The site on mitomycin resistance protein poses a mixed chemical problem: its largely helical surface sets lysines, arginines and glutamates beside leucines and a methionine. A binder must accommodate charged groups, which are costly to remove from water, while covering the hydrocarbon between them. Here the binder is an antibody Fv, and every structure and binding outcome is computed rather than measured.

Target: MAASIEISSLKRAGNLQDLISVGPATLRDFELLGIRSVAQLAKSNPSKMYRRLCELTGETQDICCLDVFQAAVAQARSPRLAPEKSVWWYWSRKRKARRGKA

Starting design: VH: EVQLVQSGAEVKKPGESLKISCKGSGYDFTSDMIGWVRQMPGKGLEWMGIIYPLGSLTRYSPSFQGQVTISADKSITTAYLQWSSLKASDTAMYYCARVELETGYDYWGQGTLVTVSS VL: DIVMTQTPLSSPVTLGQPASISCRSSQSLLYGGDYDDLSWLQQRPGQPPRLLIYDASTRFSGVPDRFSGSGAGTDFTLKISRVEAEDVGVYYCMQLYQLPRTFGGGTKVEIK

Predicted structure:
């Protein structure tokens, strides 16, 4: 559905399931983290979310989970988010570029 | 408003069991964790452990592992701390606290004084 | 376990004067280059602990701006710019960097 990406770029999603990059696995992660709404997500730190998920599951999660959380939180915070920041691979590329410089 | 209300003071003898409670209100109880902290008379704070009510998972300080049981009942928004056999050295004030994702240990119960004496 | 060391043990202060409390951790509390996982708690006489500062320097809701936190890595400071009578109590630092969580030994602030 091409319209869903354009709608996301024009205003903030009303429900967690409507966020770009957020699939069934991420919705389950939100359940474990106790995140129930877009408003709550907007107040969250993606690094704290990833860290807690690892603690709750007892294992190191795929780092792409952090990239998805970055995308999801960015959408939650900005009704007019630039469309490229709604996709998790934008955040993956940004993270890898930072690591490549170190 | 977020509130944590703990059960009342207890006077017990060594060897007796005890279960004290911490009831949360004013927030979604399953959104956050509950931590338990001991304060012995005239002493500082000691972290005992945490519970994740949504997943029914617990983590204990090594000093308290096997000494107490932390549990929760989501249906009545209540966390519990219990002993199967109290010792005189368990005499202390016990606090519960909400462990919020961003702010940490942000709201605290009023405390439950447990006195264990022969 | 991360050892948290507070100084001083006791801090008698004249009303209206500043107080400064130090906390040192046995290892860095900086997570991912993002935030220091250090909280400051206040315990007034006969009361439960109360959160003042989280992430080393962020004031919790409802905490007066005379309380400020600073520092990074292993060295942290809580300052009260102008001590008031209601500030009497014991102050604790607490690390949330790893399990088990650990507290400093506490610093008693009292009016002289």
């Amino acid at each position: 559905m091409a319209a869903s990406i354009e709608i996301s770029s024009l205003k903030r999603a009303g429900n967690l399931q409507d966020l770009i990059s957020v699939g069934p696995a991420t919705l389950r992660d939100f359940e474990l983290l106790g995140i129930r709404s877009v408003a709550q997500l907007a107040k969250s730190n993606p690094s704290k979310m990833y860290r807690r998920l690892c603690e709750l599951t007892g294992e190191t999660q795929d780092i792409c989970c952090l990239d998805v959380f970055q995308a999801a939180v960015a959408q939650a915070r900005s009704p007019r988010l630039a469309p490229e920041k709604s996709v998790w691979w934008y955040w993956s590329r940004k993270r890898k570029a930072r690591r490549g410089k170190a | 408003e977020v509130q944590l209300v703990q059960s009342g003071a207890e006077v017990k003898k060594p060897g007796e069991s005890l279960k004290i409670s911490c009831k949360g209100s004013g927030y979604d109880f399953t959104s956050d964790m509950i931590g338990w902290v001991r304060q012995m008379p005239g002493k500082g704070l000691e972290w005992m452990g945490i519970i994740y009510p949504l997943g029914s998972l617990t983590r204990y300080s090594p000093s308290f592992q096997g000494q107490v049981t932390i549990s929760a009942d989501k249906s009545i928004t209540t966390a519990y701390l219990q002993w199967s056999s109290l010792k005189a050295s368990d005499t202390a004030m016990y606090y519960c606290a909400r462990v919020e994702l961003e702010t940490g240990y942000d709201y605290w119960g009023q405390g439950t004084l447990v006195t264990v004496s022969s | 376990d991360i050892v948290m060391t507070q100084t001083p043990l006791s801090s008698p202060v004249t009303l209206g004067q500043p107080a400064s409390i130090s906390c040192r951790s046995s290892q860095s509390l900086l997570y991912g280059g993002d935030y220091d996982d250090l909280s400051w708690l206040q315990q007034r006489p006969g009361q439960p602990p109360r959160l003042l500062i989280y992430d080393a320097s962020t004031r919790f809701s409802g905490v007066p701006d005379r309380f400020s936190g600073s520092g990074a890595g292993t060295d942290f400071t809580l300052k009260i710019s102008r001590v008031e009578a209601e500030d009497v109590g014991v102050y604790y630092c607490m690390q949330l960097y790893q399990l088990p969580r650990t507290f400093g030994g506490g610093t008693k602030v009292e009016i002289k």

Numbering runs sequentially along each chain, without an antibody scheme. Each mutant is made from and compared with the reference, the best design so far.

## Mutant 1

Light-chain G32L is predicted to be beneficial and is carried forward. The CDR-L1 glycine has no steady contact, whereas leucine rests against target S47 and L66. The added nonpolar contact probably explains the gain, although polar contacts also shift elsewhere.

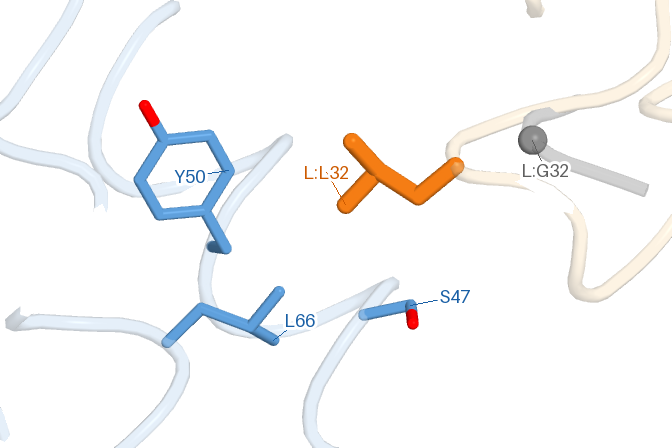
Light-chain G32L near target S47, Y50 and L66, with the old side chain gray, the new one orange and target residues blue. Dashes in these pictures mark polar contacts in a single prediction; only those that persist from model to model count as bonds in the text.

## Mutant 2

Light-chain Y35F/R101Y is predicted to be neutral, so the reference stays. Phenylalanine replaces a hydrogen bond to target R51 with packing. In CDR-L3, tyrosine trades a salt bridge to target E55 for a hydrogen bond and removes a positive charge near target R51. These effects may cancel.

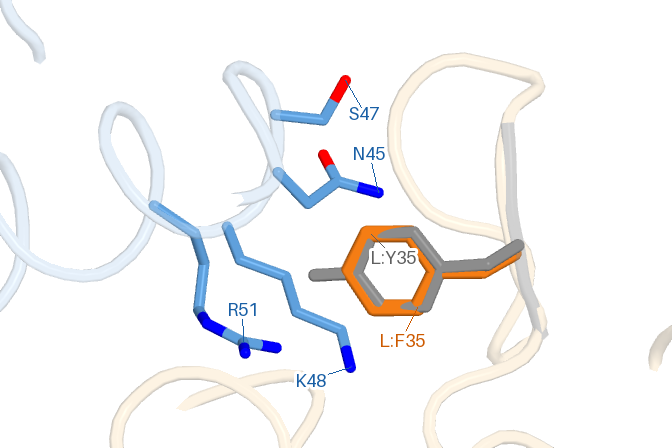
Light-chain Y35F near target N45, S47, K48 and R51.

## Mutant 3

With heavy-chain L101D, the modelled interaction gets much weaker. This CDR-H3 leucine lies against target K48, M49 and R52, of which aspartate keeps only R52. Its new salt bridge there apparently cannot repay the lost nonpolar packing.

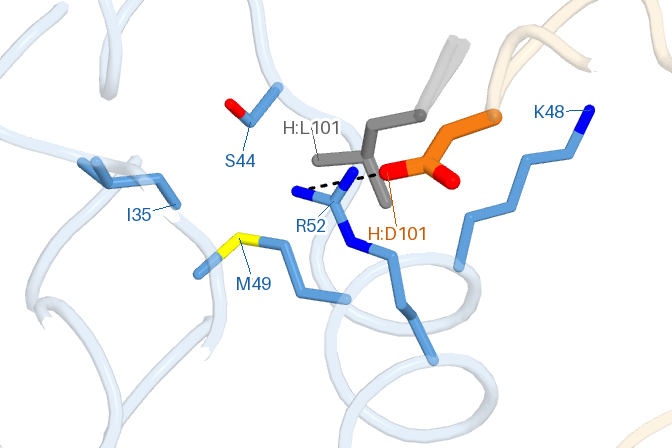
Heavy-chain L101D among target K48, M49 and R52.

## Mutant 4

Heavy-chain L101V with light-chain R101K ranks far worse. The complex cannot be placed reliably, so the new contacts are unknown. Valine may be too short to replace leucine against target M49, but lysine could also disturb the salt bridge to target E55.

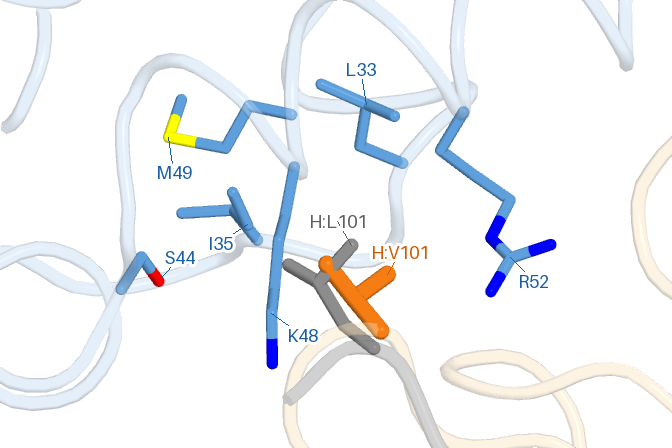
Heavy-chain L101V beside target K48, M49 and R52.

## Mutant 5

Heavy-chain E102Y with light-chain D55Q is predicted to be strongly deleterious. In the reference, the CDR-H3 glutamate hydrogen-bonds to the backbone of target N45, and the CDR-L2 aspartate pairs with target K48. Removing both acids near that lysine may be costly, though no dependable pose is available to show it.

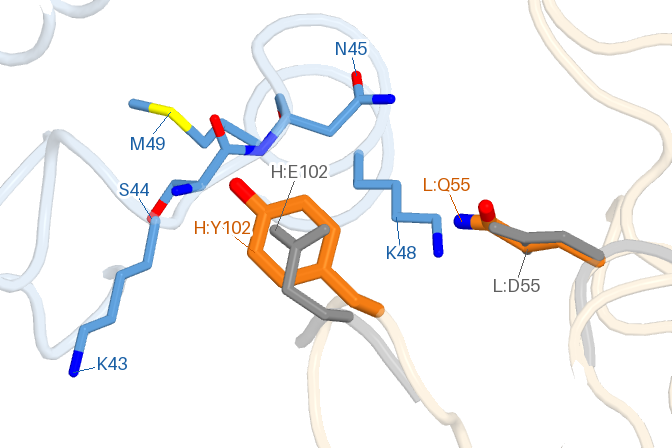
Heavy-chain E102Y and light-chain D55Q, laid onto the reference pose, near target S44, N45 and K48.

## Mutant 6

Heavy-chain L101E with light-chain R101Y is expected to give a much weaker binder, and its placement is uncertain. Since the tyrosine is tolerated in mutant 2, suspicion falls on glutamate, which puts a charge where leucine meets target M49.

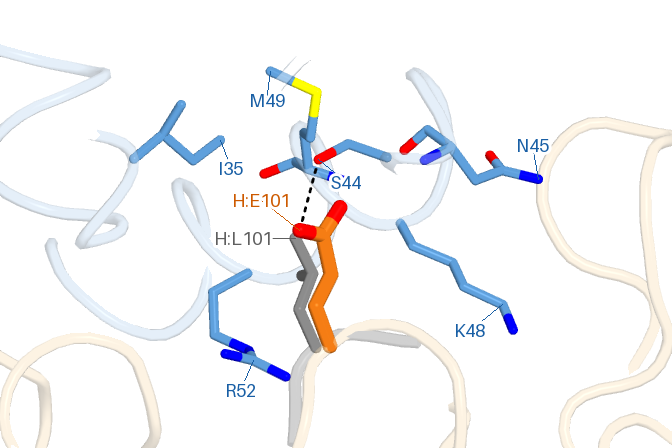
Heavy-chain L101E near target K48, M49 and R52.

## Mutant 7

Heavy-chain M33G with light-chain L99H ranks better and becomes the reference. Histidine in CDR-L3 keeps leucine's contact with target E55 and adds a hydrogen bond to it. Glycine in CDR-H1 gives up packing against target R52, which heavy-chain Y52 now touches, perhaps using the vacated room. Either edit could be responsible.

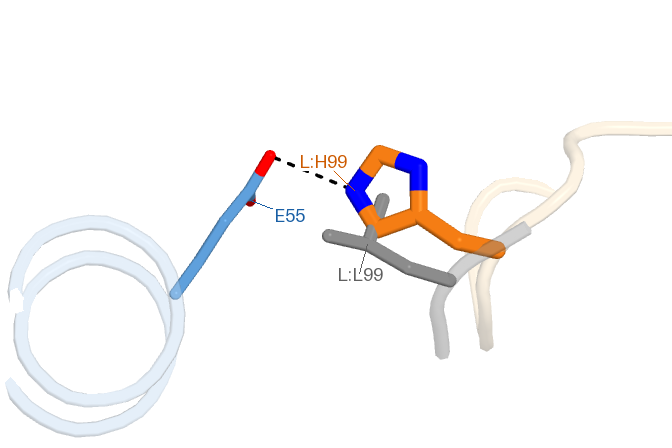
Light-chain L99H beside target E55.

## Mutant 8

The modelled interaction weakens with heavy-chain T30Y/R59N. Threonine hydrogen-bonds to target R36 and arginine to the backbone of target E55, while neither replacement holds a steady contact. Light-chain H99 also lets go of target E55, so several polar losses probably contribute.

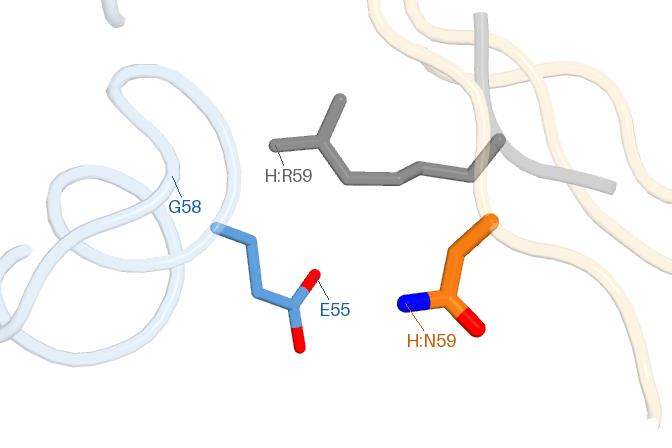
Heavy-chain R59N near target E55 and G58.

## Mutant 9

Heavy-chain Y52N with light-chain D34P ranks far worse and yields no trustworthy pose. The CDR-H2 tyrosine spans target R52, E55 and L56, more than asparagine is likely to cover. Proline cannot reproduce the aspartate's hydrogen bonds to target N45 and S47, so both edits are suspect.

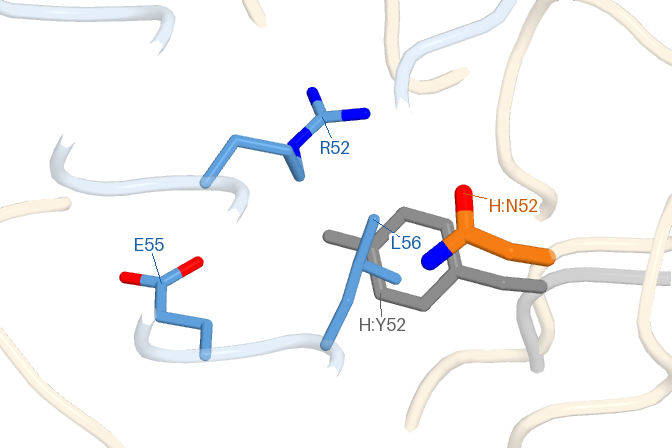
Heavy-chain Y52N near target R52, E55 and L56.

## Mutant 10

Light-chain D37Q is predicted to be strongly deleterious. Glutamine still touches and hydrogen-bonds to target R51, but the salt bridge disappears, as does the hydrogen bond from light-chain Y35 to that arginine. This CDR-L1 position appears to need the charge itself.

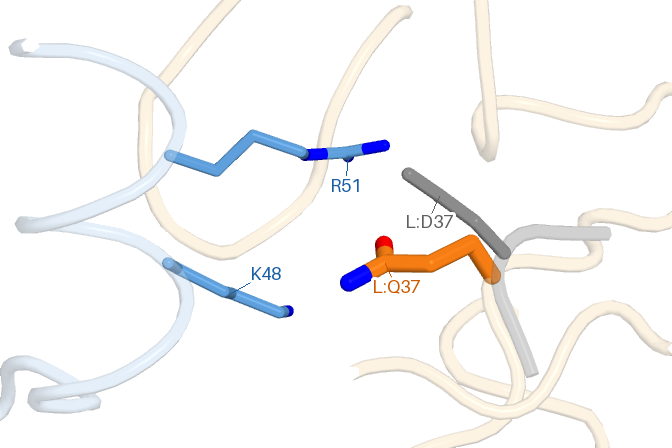
Light-chain D37Q beside target K48 and R51.

## Mutant 11

Heavy-chain S31Y ranks about the same and is not kept. Tyrosine retains contact with target G34 but loses serine's hydrogen bond to its backbone, and heavy-chain T30 and R59 lose hydrogen bonds too. The contacts do not explain why this costs so little.

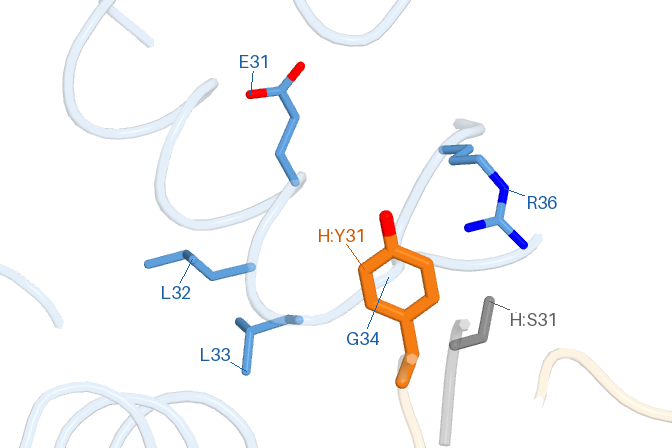
Heavy-chain S31Y near target L32, G34 and R36.

## Mutant 12

A weaker binder is expected from heavy-chain E102D with light-chain Y31Q. The shorter acid no longer reaches target S44 and N45, and glutamine loses the ring's contact with target S47. The salt bridge between light-chain D37 and target R51 also breaks, which may add to the decline.

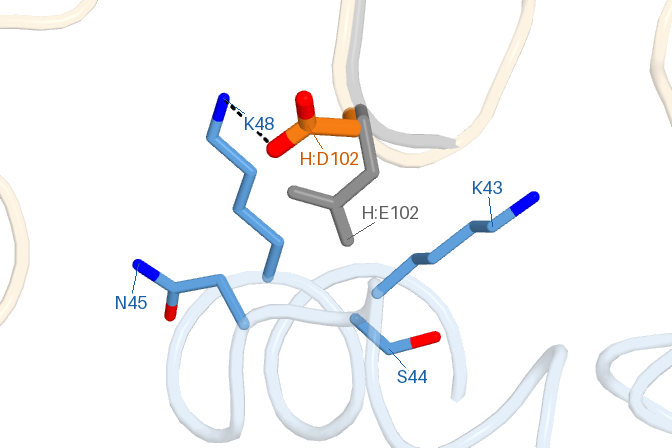
Heavy-chain E102D near target S44, N45 and K48.

## Mutant 13

Heavy-chain E100Y with light-chain Y35W ranks worse. The heavy-chain position loses a backbone hydrogen bond to target R52 and now only grazes it. Tryptophan covers target S47, K48 and R51 but lacks tyrosine's hydrogen bond to that last residue. Extra aromatic surface seems a poor exchange here.

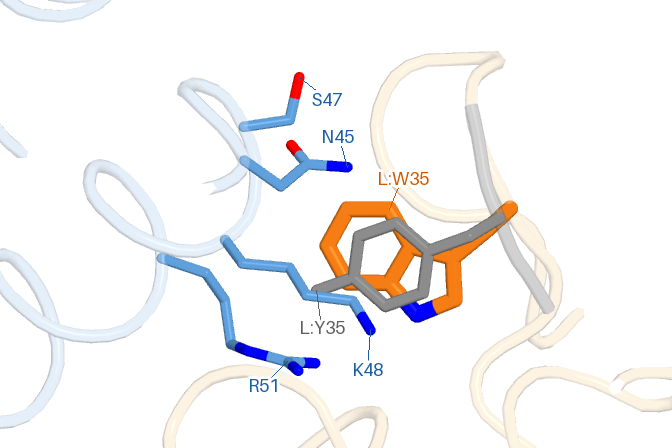
Light-chain Y35W beside target S47, K48 and R51.

## Mutant 14

With heavy-chain L54R/L101F, the modelled interaction gets much weaker. Arginine keeps leucine's contact with target L32 but brings a like charge near target R36. Phenylalanine retains the old contacts and extends to target I35 and S44. Repulsion, crowding or both may outweigh the added packing.

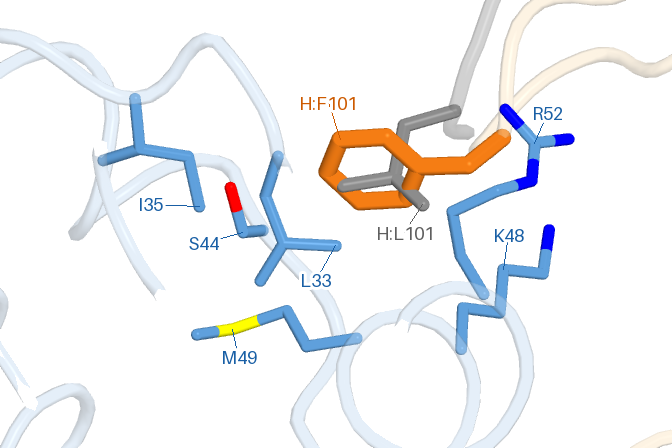
Heavy-chain L101F among target I35, S44, K48, M49 and R52.

## Mutant 15

Heavy-chain L57V/E102M is predicted to be beneficial, and both edits join the reference. Valine in CDR-H2 preserves contact with target L56. Methionine gives up glutamate's hydrogen bond to target N45, but keeps the backbone hydrogen bond to target K48 and now lies against that lysine. A flexible nonpolar chain may suit the lysine's hydrocarbon stem, although neither edit is tested alone.

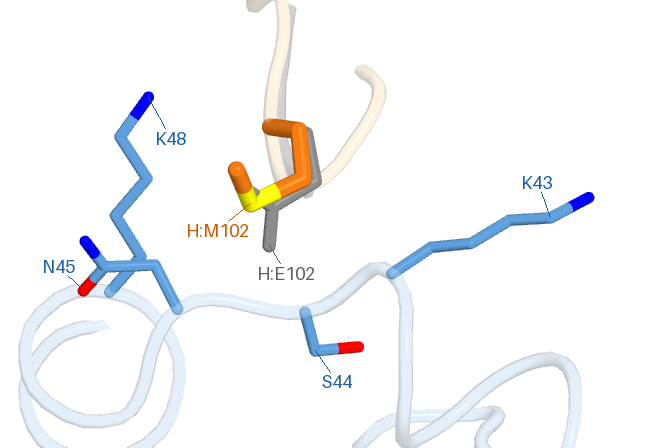
Heavy-chain E102M near target S44, N45 and K48.

## Mutant 16

Heavy-chain D28E/Y52G ranks far worse. Despite having the same charge, glutamate loses the CDR-H1 salt bridge to target R36. Glycine removes tyrosine's hydrogen bonds and packing at target R52 and E55, leaving only a glancing contact with target L56. Either loss could matter.

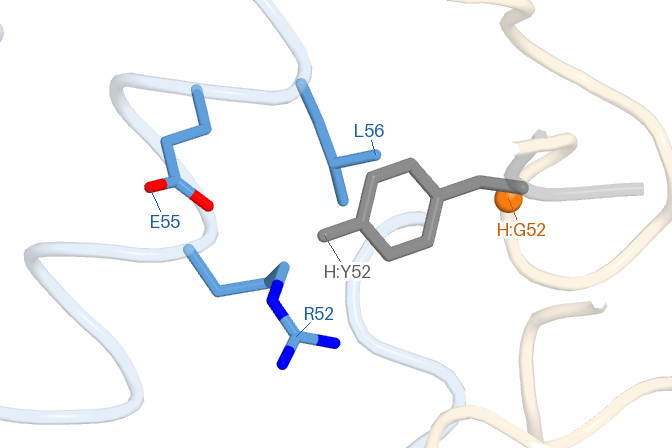
Heavy-chain Y52G near target R52, E55 and L56.

## Final design

The best design is mutant 15, which ranks far better than the start and has a confidently predicted interface. It carries heavy-chain M33G/L57V/E102M and light-chain G32L/L99H.

Final sequence: VH: EVQLVQSGAEVKKPGESLKISCKGSGYDFTSDGIGWVRQMPGKGLEWMGIIYPLGSVTRYSPSFQGQVTISADKSITTAYLQWSSLKASDTAMYYCARVELMTGYDYWGQGTLVTVSS VL: DIVMTQTPLSSPVTLGQPASISCRSSQSLLYLGDYDDLSWLQQRPGQPPRLLIYDASTRFSGVPDRFSGSGAGTDFTLKISRVEAEDVGVYYCMQLYQHPRTFGGGTKVEIK

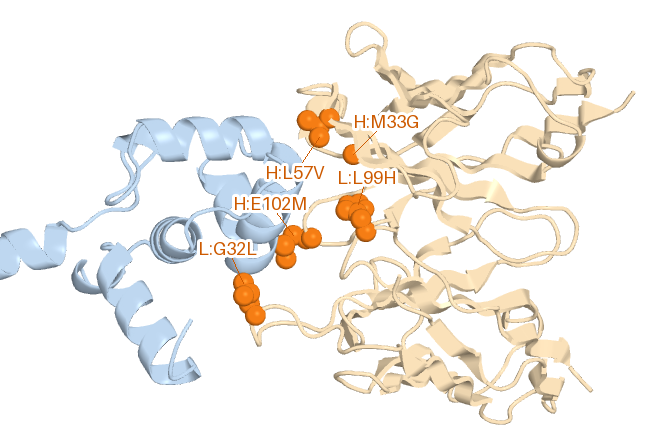
The final complex, with the target pale blue, the binder pale orange and side chains that differ from the start as orange spheres.

The predictions favor a nonpolar CDR-H3 surrounded by matched polar partners. The clearest preferences are leucine at heavy-chain 101, against target K48, M49 and R52, aspartate at light-chain 37, paired with target R51, and leucine at light-chain 32, against target S47.

Paired edits give less direct support for tyrosine at heavy-chain 52, a long flexible side chain at heavy-chain 102, and a hydrogen-bonding partner for target E55 at light-chain 99. They also suggest keeping the aspartates at heavy-chain 28 and light-chain 34 and 55.

The predictions disfavor an acid at heavy-chain 101 and loss of the charge at light-chain 37. More tentatively, they argue against resizing heavy-chain L101, shrinking heavy-chain Y52 and placing positive charge beside target R36.